# A helical minibinder against a Bradyrhizobium acyl carrier protein

Target, an acyl carrier protein from an unclassified Bradyrhizobium: MASTFEQVADILADHCSTPRAQIKPESHILDDLAIDSLDFLDSAYALDKHFGVRLPMERFANDDLWEVAKVSAAIDELLAAKGRAAN

Starting binder, 79 residues: SRRRRRERRLRLKVEINLLIALQFINEYRRDRENAEKIGEIIESIFDFLDEKIPELEEEDREEYREELEELKEEFEALQ

In silico complex, binder last:
Amino acid sequence: MASTFEQVADILADHCSTPRAQIKPESHILDDLAIDSLDFLDSAYALDKHFGVRLPMERFANDDLWEVAKVSAAIDELLAAKGRAAN
Amino acid sequence: SRRRRRERRLRLKVEINLLIALQFINEYRRDRENAEKIGEIIESIFDFLDEKIPELEEEDREEYREELEELKEEFEALQ
């Protein structure tokens, strides 16, 4: 089963020209991916839809969430919270 | 170059945060239950943009400053 990171990386690769193999947990979305602003927002929407969550988009203002590993961790936290609420 | 990559990153951050602010303004309009929290988020993004737009290259500053002012006027009109 693909990890959260692997699923996030797959989706990001669908929205930019960066080869999937070059996307690492430590990658910075703006520095290391060939992605523009609209492609980034489309990818964030795709992540929300894929995981059934809502990313805290305000965290991108404060440099907190630009690393792929941090996006993945935020999604894991949201999924854990969703699982608790469903139970 | 390192300088060119840093300038691109800053410009993209500004562009993305203008778009995110617009999304939250639209949410502010439609989600009255959470309006206070959403409004605080919007103002935090405006503060970031007020700090970062002056750091852009001169040719970009006026365009993004105008966009920010339009968003501020739109948000002000909803309050």
């Amino acid at each position: 089963m693909a990890s959260t990171f692997e699923q996030v990386a797959d989706i990001l690769a669908d929205h930019c020209s960066t080869p999937r193999a070059q996307i690492k947990p430590e990658s910075h979305i703006l520095d290391d991916l060939a992605i523009d602003s609209l492609d980034f927002l489309d990818s964030a929407y795709a992540l929300d839809k894929h995981f059934g969550v809502r990313l805290p988009m305000e965290r991108f203002a404060n440099d907190d969430l630009w690393e792929v590993a941090k996006v993945s961790a935020a999604i894991d936290e949201l999924l854990a919270a969703k699982g608790r609420a469903a139970n | 170059s390192r300088r060119r990559r840093r300038e691109r990153r800053l410009r993209l951050k500004v562009e993305i945060n203008l778009l995110i602010a617009l999304q939250f303004i639209n949410e502010y309009r439609r989600d009255r239950e959470n309006a206070e929290k959403i409004g605080e988020i919007i103002e935090s993004i405006f503060d970031f943009l007020d700090e970062k737009i002056p750091e852009l290259e001169e040719e970009d500053r006026e365009e993004y400053r105008e966009e920010l002012e339009e968003l501020k006027e739109e948000f002000e009109a909803l309050q």

The target site combines hydrophobic side chains (L30, F40, L41, M57, F60, W66) with acidic ones (D31, D36, E58, D63), alongside S37, R54 and A61. The binder lays its first helix across this surface, while its second reaches the target's E58 and A61.

All structures and binding effects here are computed by a predictive model, and none is measured. Each variant alters the current lead, initially the starting binder, and its substitutions are discarded unless stated otherwise.

## 1. R8->W and I16->F

This pair is predicted to be severely damaging, and no reliable complex emerges. In the lead, R8 hydrogen-bonds to the target backbone at L30 and I35, and I16 nestles against the target's S37, F40 and W66. Tryptophan cannot reproduce arginine's bonding pattern, and phenylalanine may crowd its site; either could be responsible.

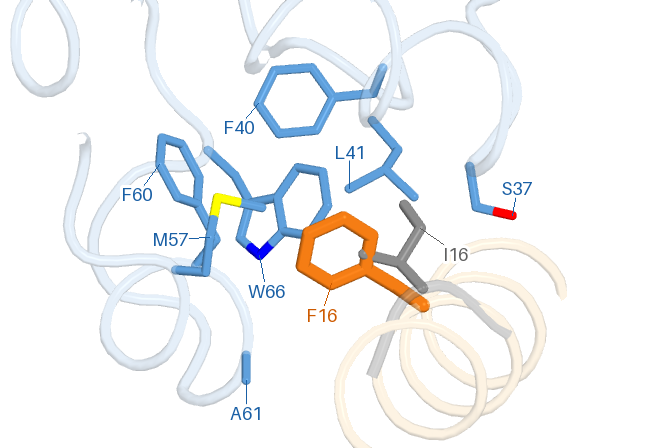
I16->F near target S37, F40 and W66, with the old side chain gray, the new one orange and target residues blue. Throughout, dashed lines are the polar contacts of just the one model drawn; the text goes by what most predictions agree on, which may be fewer bonds.

## 2. L12->H and I20->V

The variant is far less likely to bind, by the model. L12 rests on the target's L30, D36 and S37, whereas the more polar histidine only grazes L30, I35 and S37. Valine keeps the contact with target M57. The binder's R5 and R8 also lose their contacts, suggesting that this end of the helix loosens.

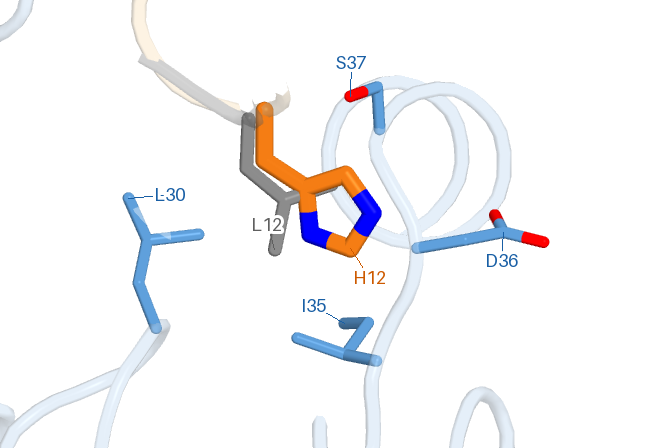
L12->H beside target L30, I35, D36 and S37.

## 3. R5->G and R9->A

Both substitutions are predicted to be tolerated, with little net change. Glycine gives up R5's contact with target D31. Alanine still touches the target's L30 and D31, but loses H28 and the D31 salt bridge. These arginines appear dispensable, though the lead stays unchanged.

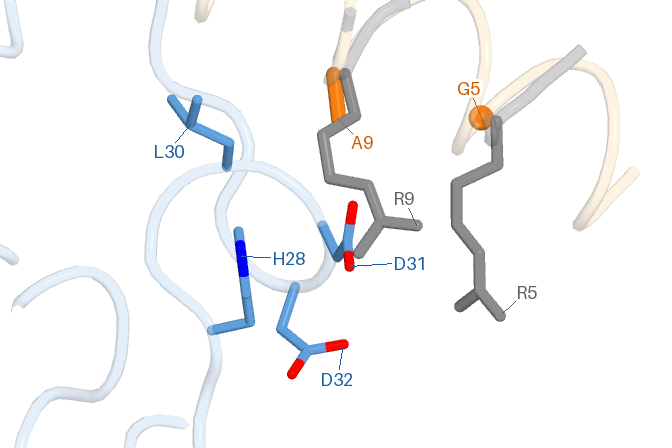
R5->G and R9->A near target H28, L30 and D31.

## 4. I16->M and I41->K

Together these are predicted to weaken binding greatly. Methionine retains isoleucine's partners and adds target L30, while lysine, on the second helix, adds a salt bridge to the existing contact with target E58. The contacts do not explain the decline.

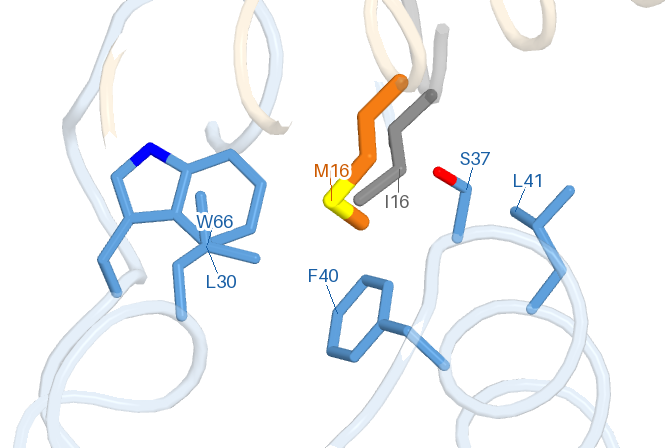
I16->M among target L30, S37, F40 and W66.

## 5. I16->L and N17->F

The combination is expected to hurt. Leucine keeps the target's F40 and W66 but trades S37 for L41, and the binder's E15 loses its hydrogen bond to S37. Phenylalanine extends N17's contact with target A61 to M57, E58 and F60. Disturbance around S37 may outweigh that broader packing.

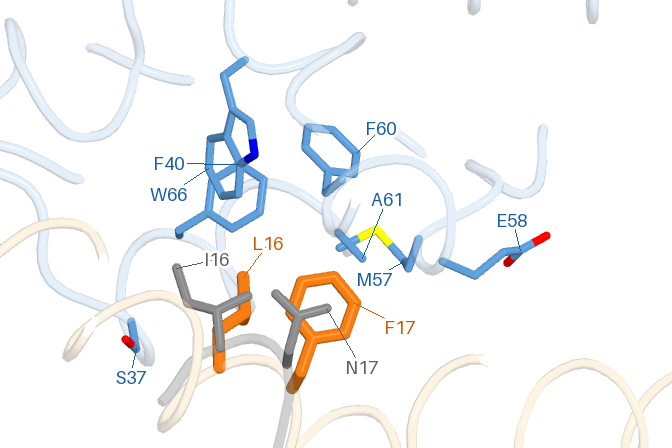
I16->L and N17->F near target S37, F40, F60 and A61.

## 6. E15->A and E27->L

The model finds this variant much less likely to bind and cannot place it with confidence. In the lead, E15 hydrogen-bonds to target S37 and E27 pairs with target R54. Nonpolar side chains can do neither, although the two losses cannot be weighed separately.

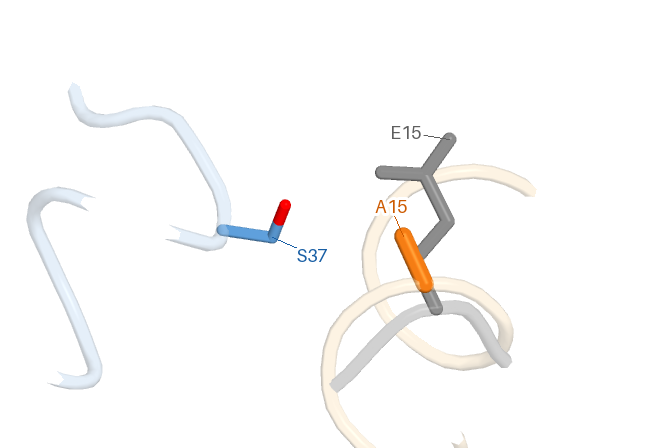
E15->A beside target S37.

## 7. I16->R and E27->P

These substitutions are predicted to be highly damaging, leaving the binding mode uncertain. Arginine would bring charge to the target's hydrophobic F40 and W66. Proline removes the carboxylate that pairs with target R54 and may distort the first helix.

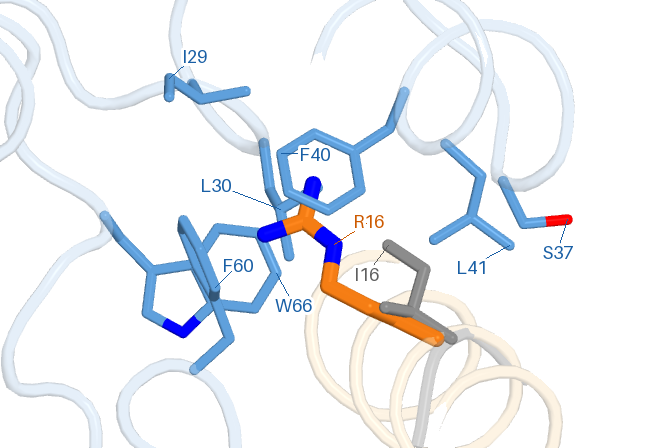
I16->R near target F40 and W66, with the variant superimposed on the earlier design's pose.

## 8. Q23->H and F24->H

The two histidines are predicted to weaken binding. Q23 has no persistent partner, and its replacement only brushes target R54. F24 lies against target E58, whereas H24 scarcely reaches M57. The smaller, more polar ring probably covers this edge less well.

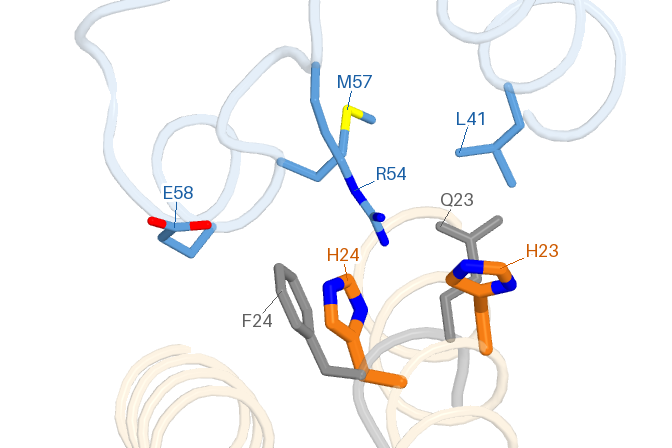
Q23->H and F24->H near target R54, M57 and E58.

## 9. K13->Y and I45->L

By the model, binding becomes less likely. Tyrosine preserves K13's packing against the target's L30 and W66 but forfeits the salt bridge to D63. Either residue at binder position 45 only skims target A61. Leaving D63 without this polar partner is a plausible cost.

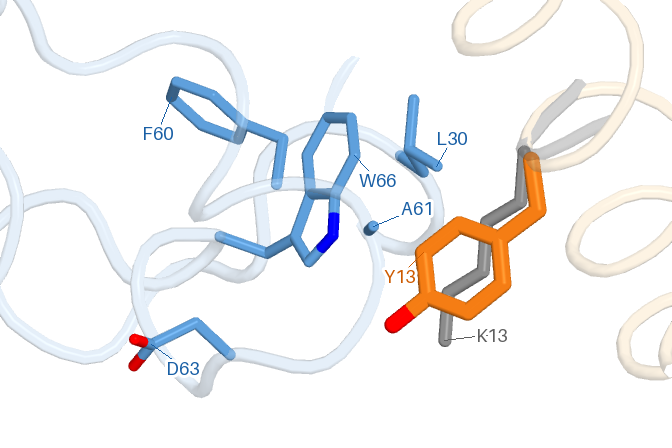
K13->Y among target L30, D63 and W66.

## 10. L12->T and I20->H

This variant is expected to suffer badly, and no dependable pose is found. Threonine offers less nonpolar surface than L12 to the target's L30, D36 and S37, while histidine puts a polar ring where I20 meets target M57. Both plausibly erode the hydrophobic face of the helix.

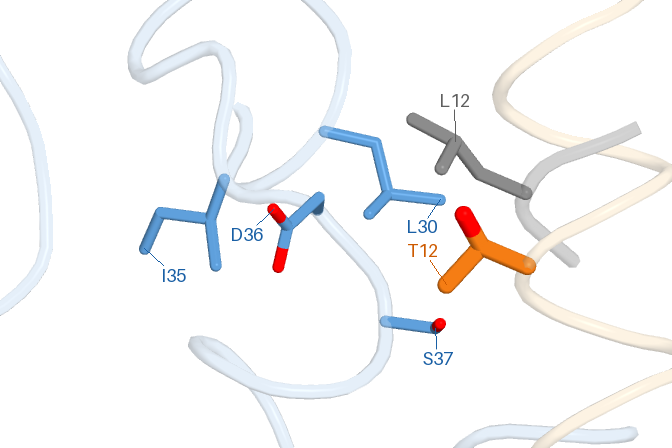
L12->T beside target L30, D36 and S37.

## 11. L19->I and E27->Q

Weaker binding is predicted. Isoleucine maintains L19's contact with target L41, but neutral glutamine loses the salt bridge to target R54 and finds no lasting partner. The missing charge is the likelier cause, despite a new hydrogen bond from binder S44 to target N62.

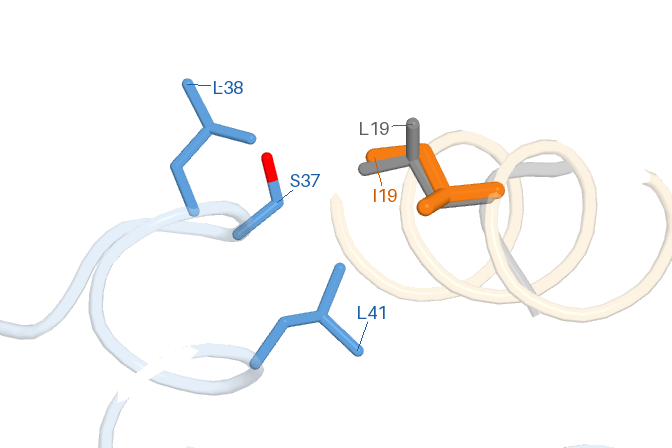
L19->I near target S37, L38 and L41.

## 12. K13->R and F48->E

The pair is predicted to be tolerated, about matching the lead without replacing it. Arginine keeps the salt bridge to target D63 and the contact with L30, but leaves W66. Glutamate largely relinquishes F48's packing on target A61, which the binder's I45 takes up, perhaps in compensation.

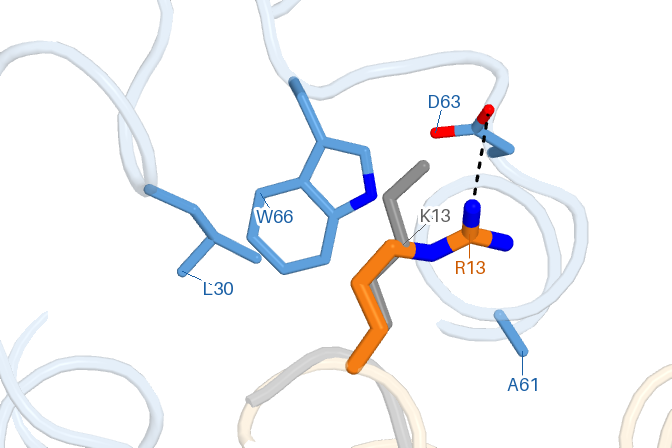
K13->R near target L30, D63 and W66.

## 13. R5->I and E15->S

These changes are expected to hurt. Isoleucine makes only marginal contact with target D31, where R5 packs, and serine preserves E15's hydrogen bond to target S37. Since variant 3 tolerates losing R5, suspicion falls on the shorter, uncharged serine, though the contacts do not settle it.

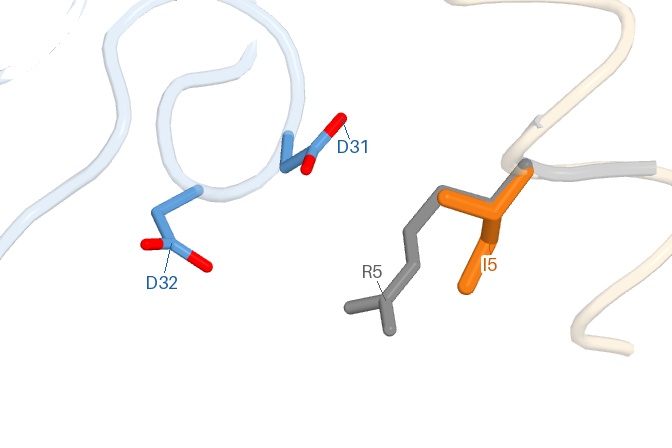
R5->I beside target D31 and D32.

## 14. F24->I and I41->V

A steep loss of binding is predicted, with no trustworthy pose. In the lead, F24 and I41 meet target E58 from different helices. Shrinking both may strip support from that edge or disturb packing between the binder's helices.

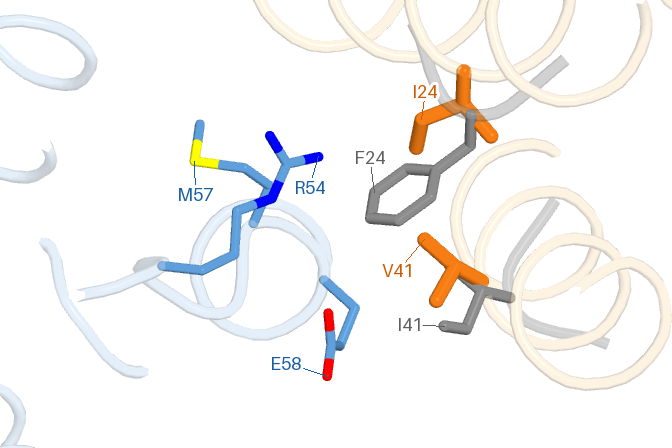
F24->I and I41->V near target R54, M57 and E58.

## 15. R8->F and F48->W

The variant is less likely to bind, by the model. Phenylalanine cannot donate R8's hydrogen bonds to the target backbone at L30 and I35, and makes no stable contact. Tryptophan, though larger than F48, hardly meets target A61. Variant 12 tolerates a similar loss at A61, which points toward R8.

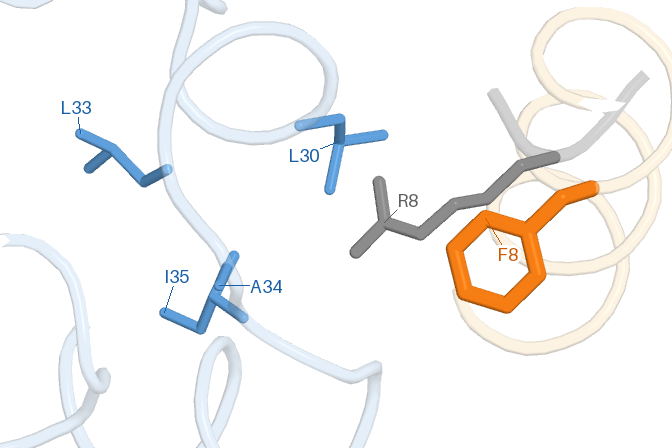
R8->F near target L30, L33, A34 and I35.

## 16. R2->P and K13->Q

This pair is predicted to be advantageous, and both substitutions enter the current lead. Binder position 2 makes no sustained target contact before or after. Glutamine exchanges K13's salt bridge for a hydrogen bond to target D63 and withdraws from L30 and W66. The binder's R9 gains a hydrogen bond to target H28, and I16 reaches L30. A compact polar partner may suit D63, but proline could also contribute near the helix start.

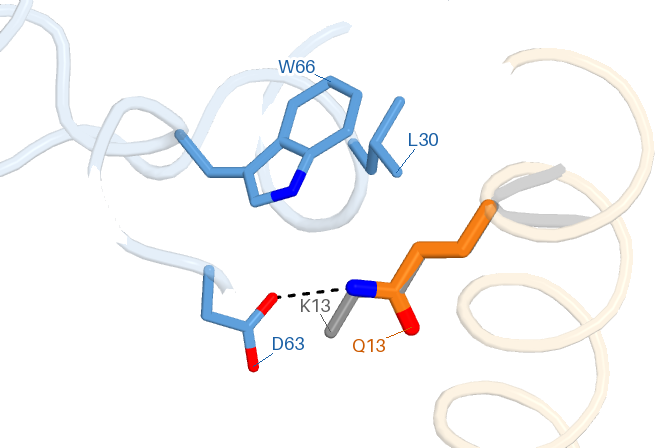
K13->Q near target L30, D63 and W66.

## 17. N17->F and D60->L

The combination is predicted to strengthen binding, and both substitutions are carried forward. Where asparagine touches only target A61, phenylalanine spreads over E58, F60 and A61, and the binder's I20 gains target L41. Position 60, on the binder's third helix, stays clear of the target. Added nonpolar coverage is the likely benefit, though L60 may act indirectly. Variant 5 also carries F17 but alters I16, which may explain its different outcome.

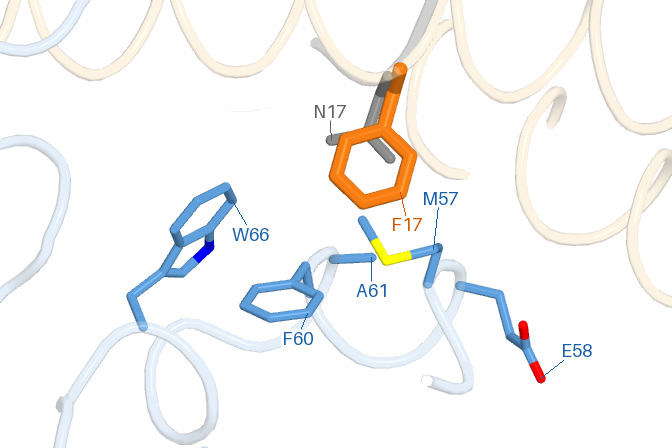
N17->F near target E58, F60 and A61.

## The resulting design

Variant 17 is the best overall, carrying R2->P, K13->Q, N17->F and D60->L. Its interface is confidently modelled, and it is predicted to be far more likely to bind than the starting design.

Final binder: SPRRRRERRLRLQVEIFLLIALQFINEYRRDRENAEKIGEIIESIFDFLDEKIPELEEELREEYREELEELKEEFEALQ

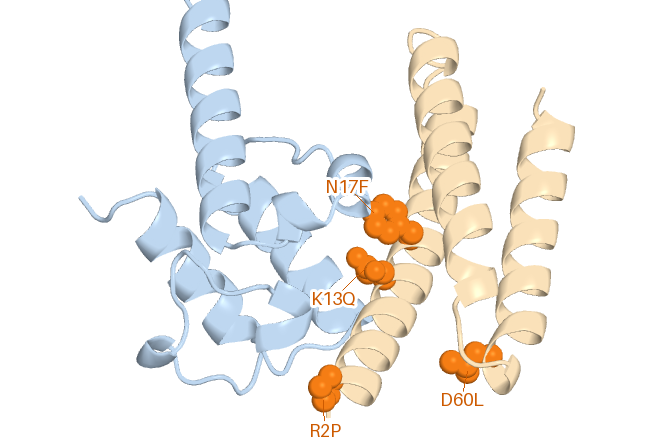
The final complex, with the target pale blue, the binder pale orange and side chains that differ from the start as orange spheres.

## What this target asks of a binder

Because every variant pairs two substitutions, preferences at single positions are inferences. The predictions favor a hydrophobic stripe on the binder's first helix: L12 against target L30, I16 against F40 and W66, L19 and I20 against L41 and M57, and an aromatic F17 over F60 and A61.

Around that stripe, they favor matched polar groups: arginine at binder position 8 for the target backbone at L30 and I35, glutamate at 15 for S37, glutamate at 27 for R54, and glutamine, or else a basic residue, at 13 for D63. Binder positions 5, 9 and 48 appear more forgiving.

The predictions argue against replacing I16, even conservatively, putting polar residues at 12, putting aromatics at 8, removing the charge at 27, or shrinking F24 and I41 together. Additional contacts alone do not guarantee better predicted binding.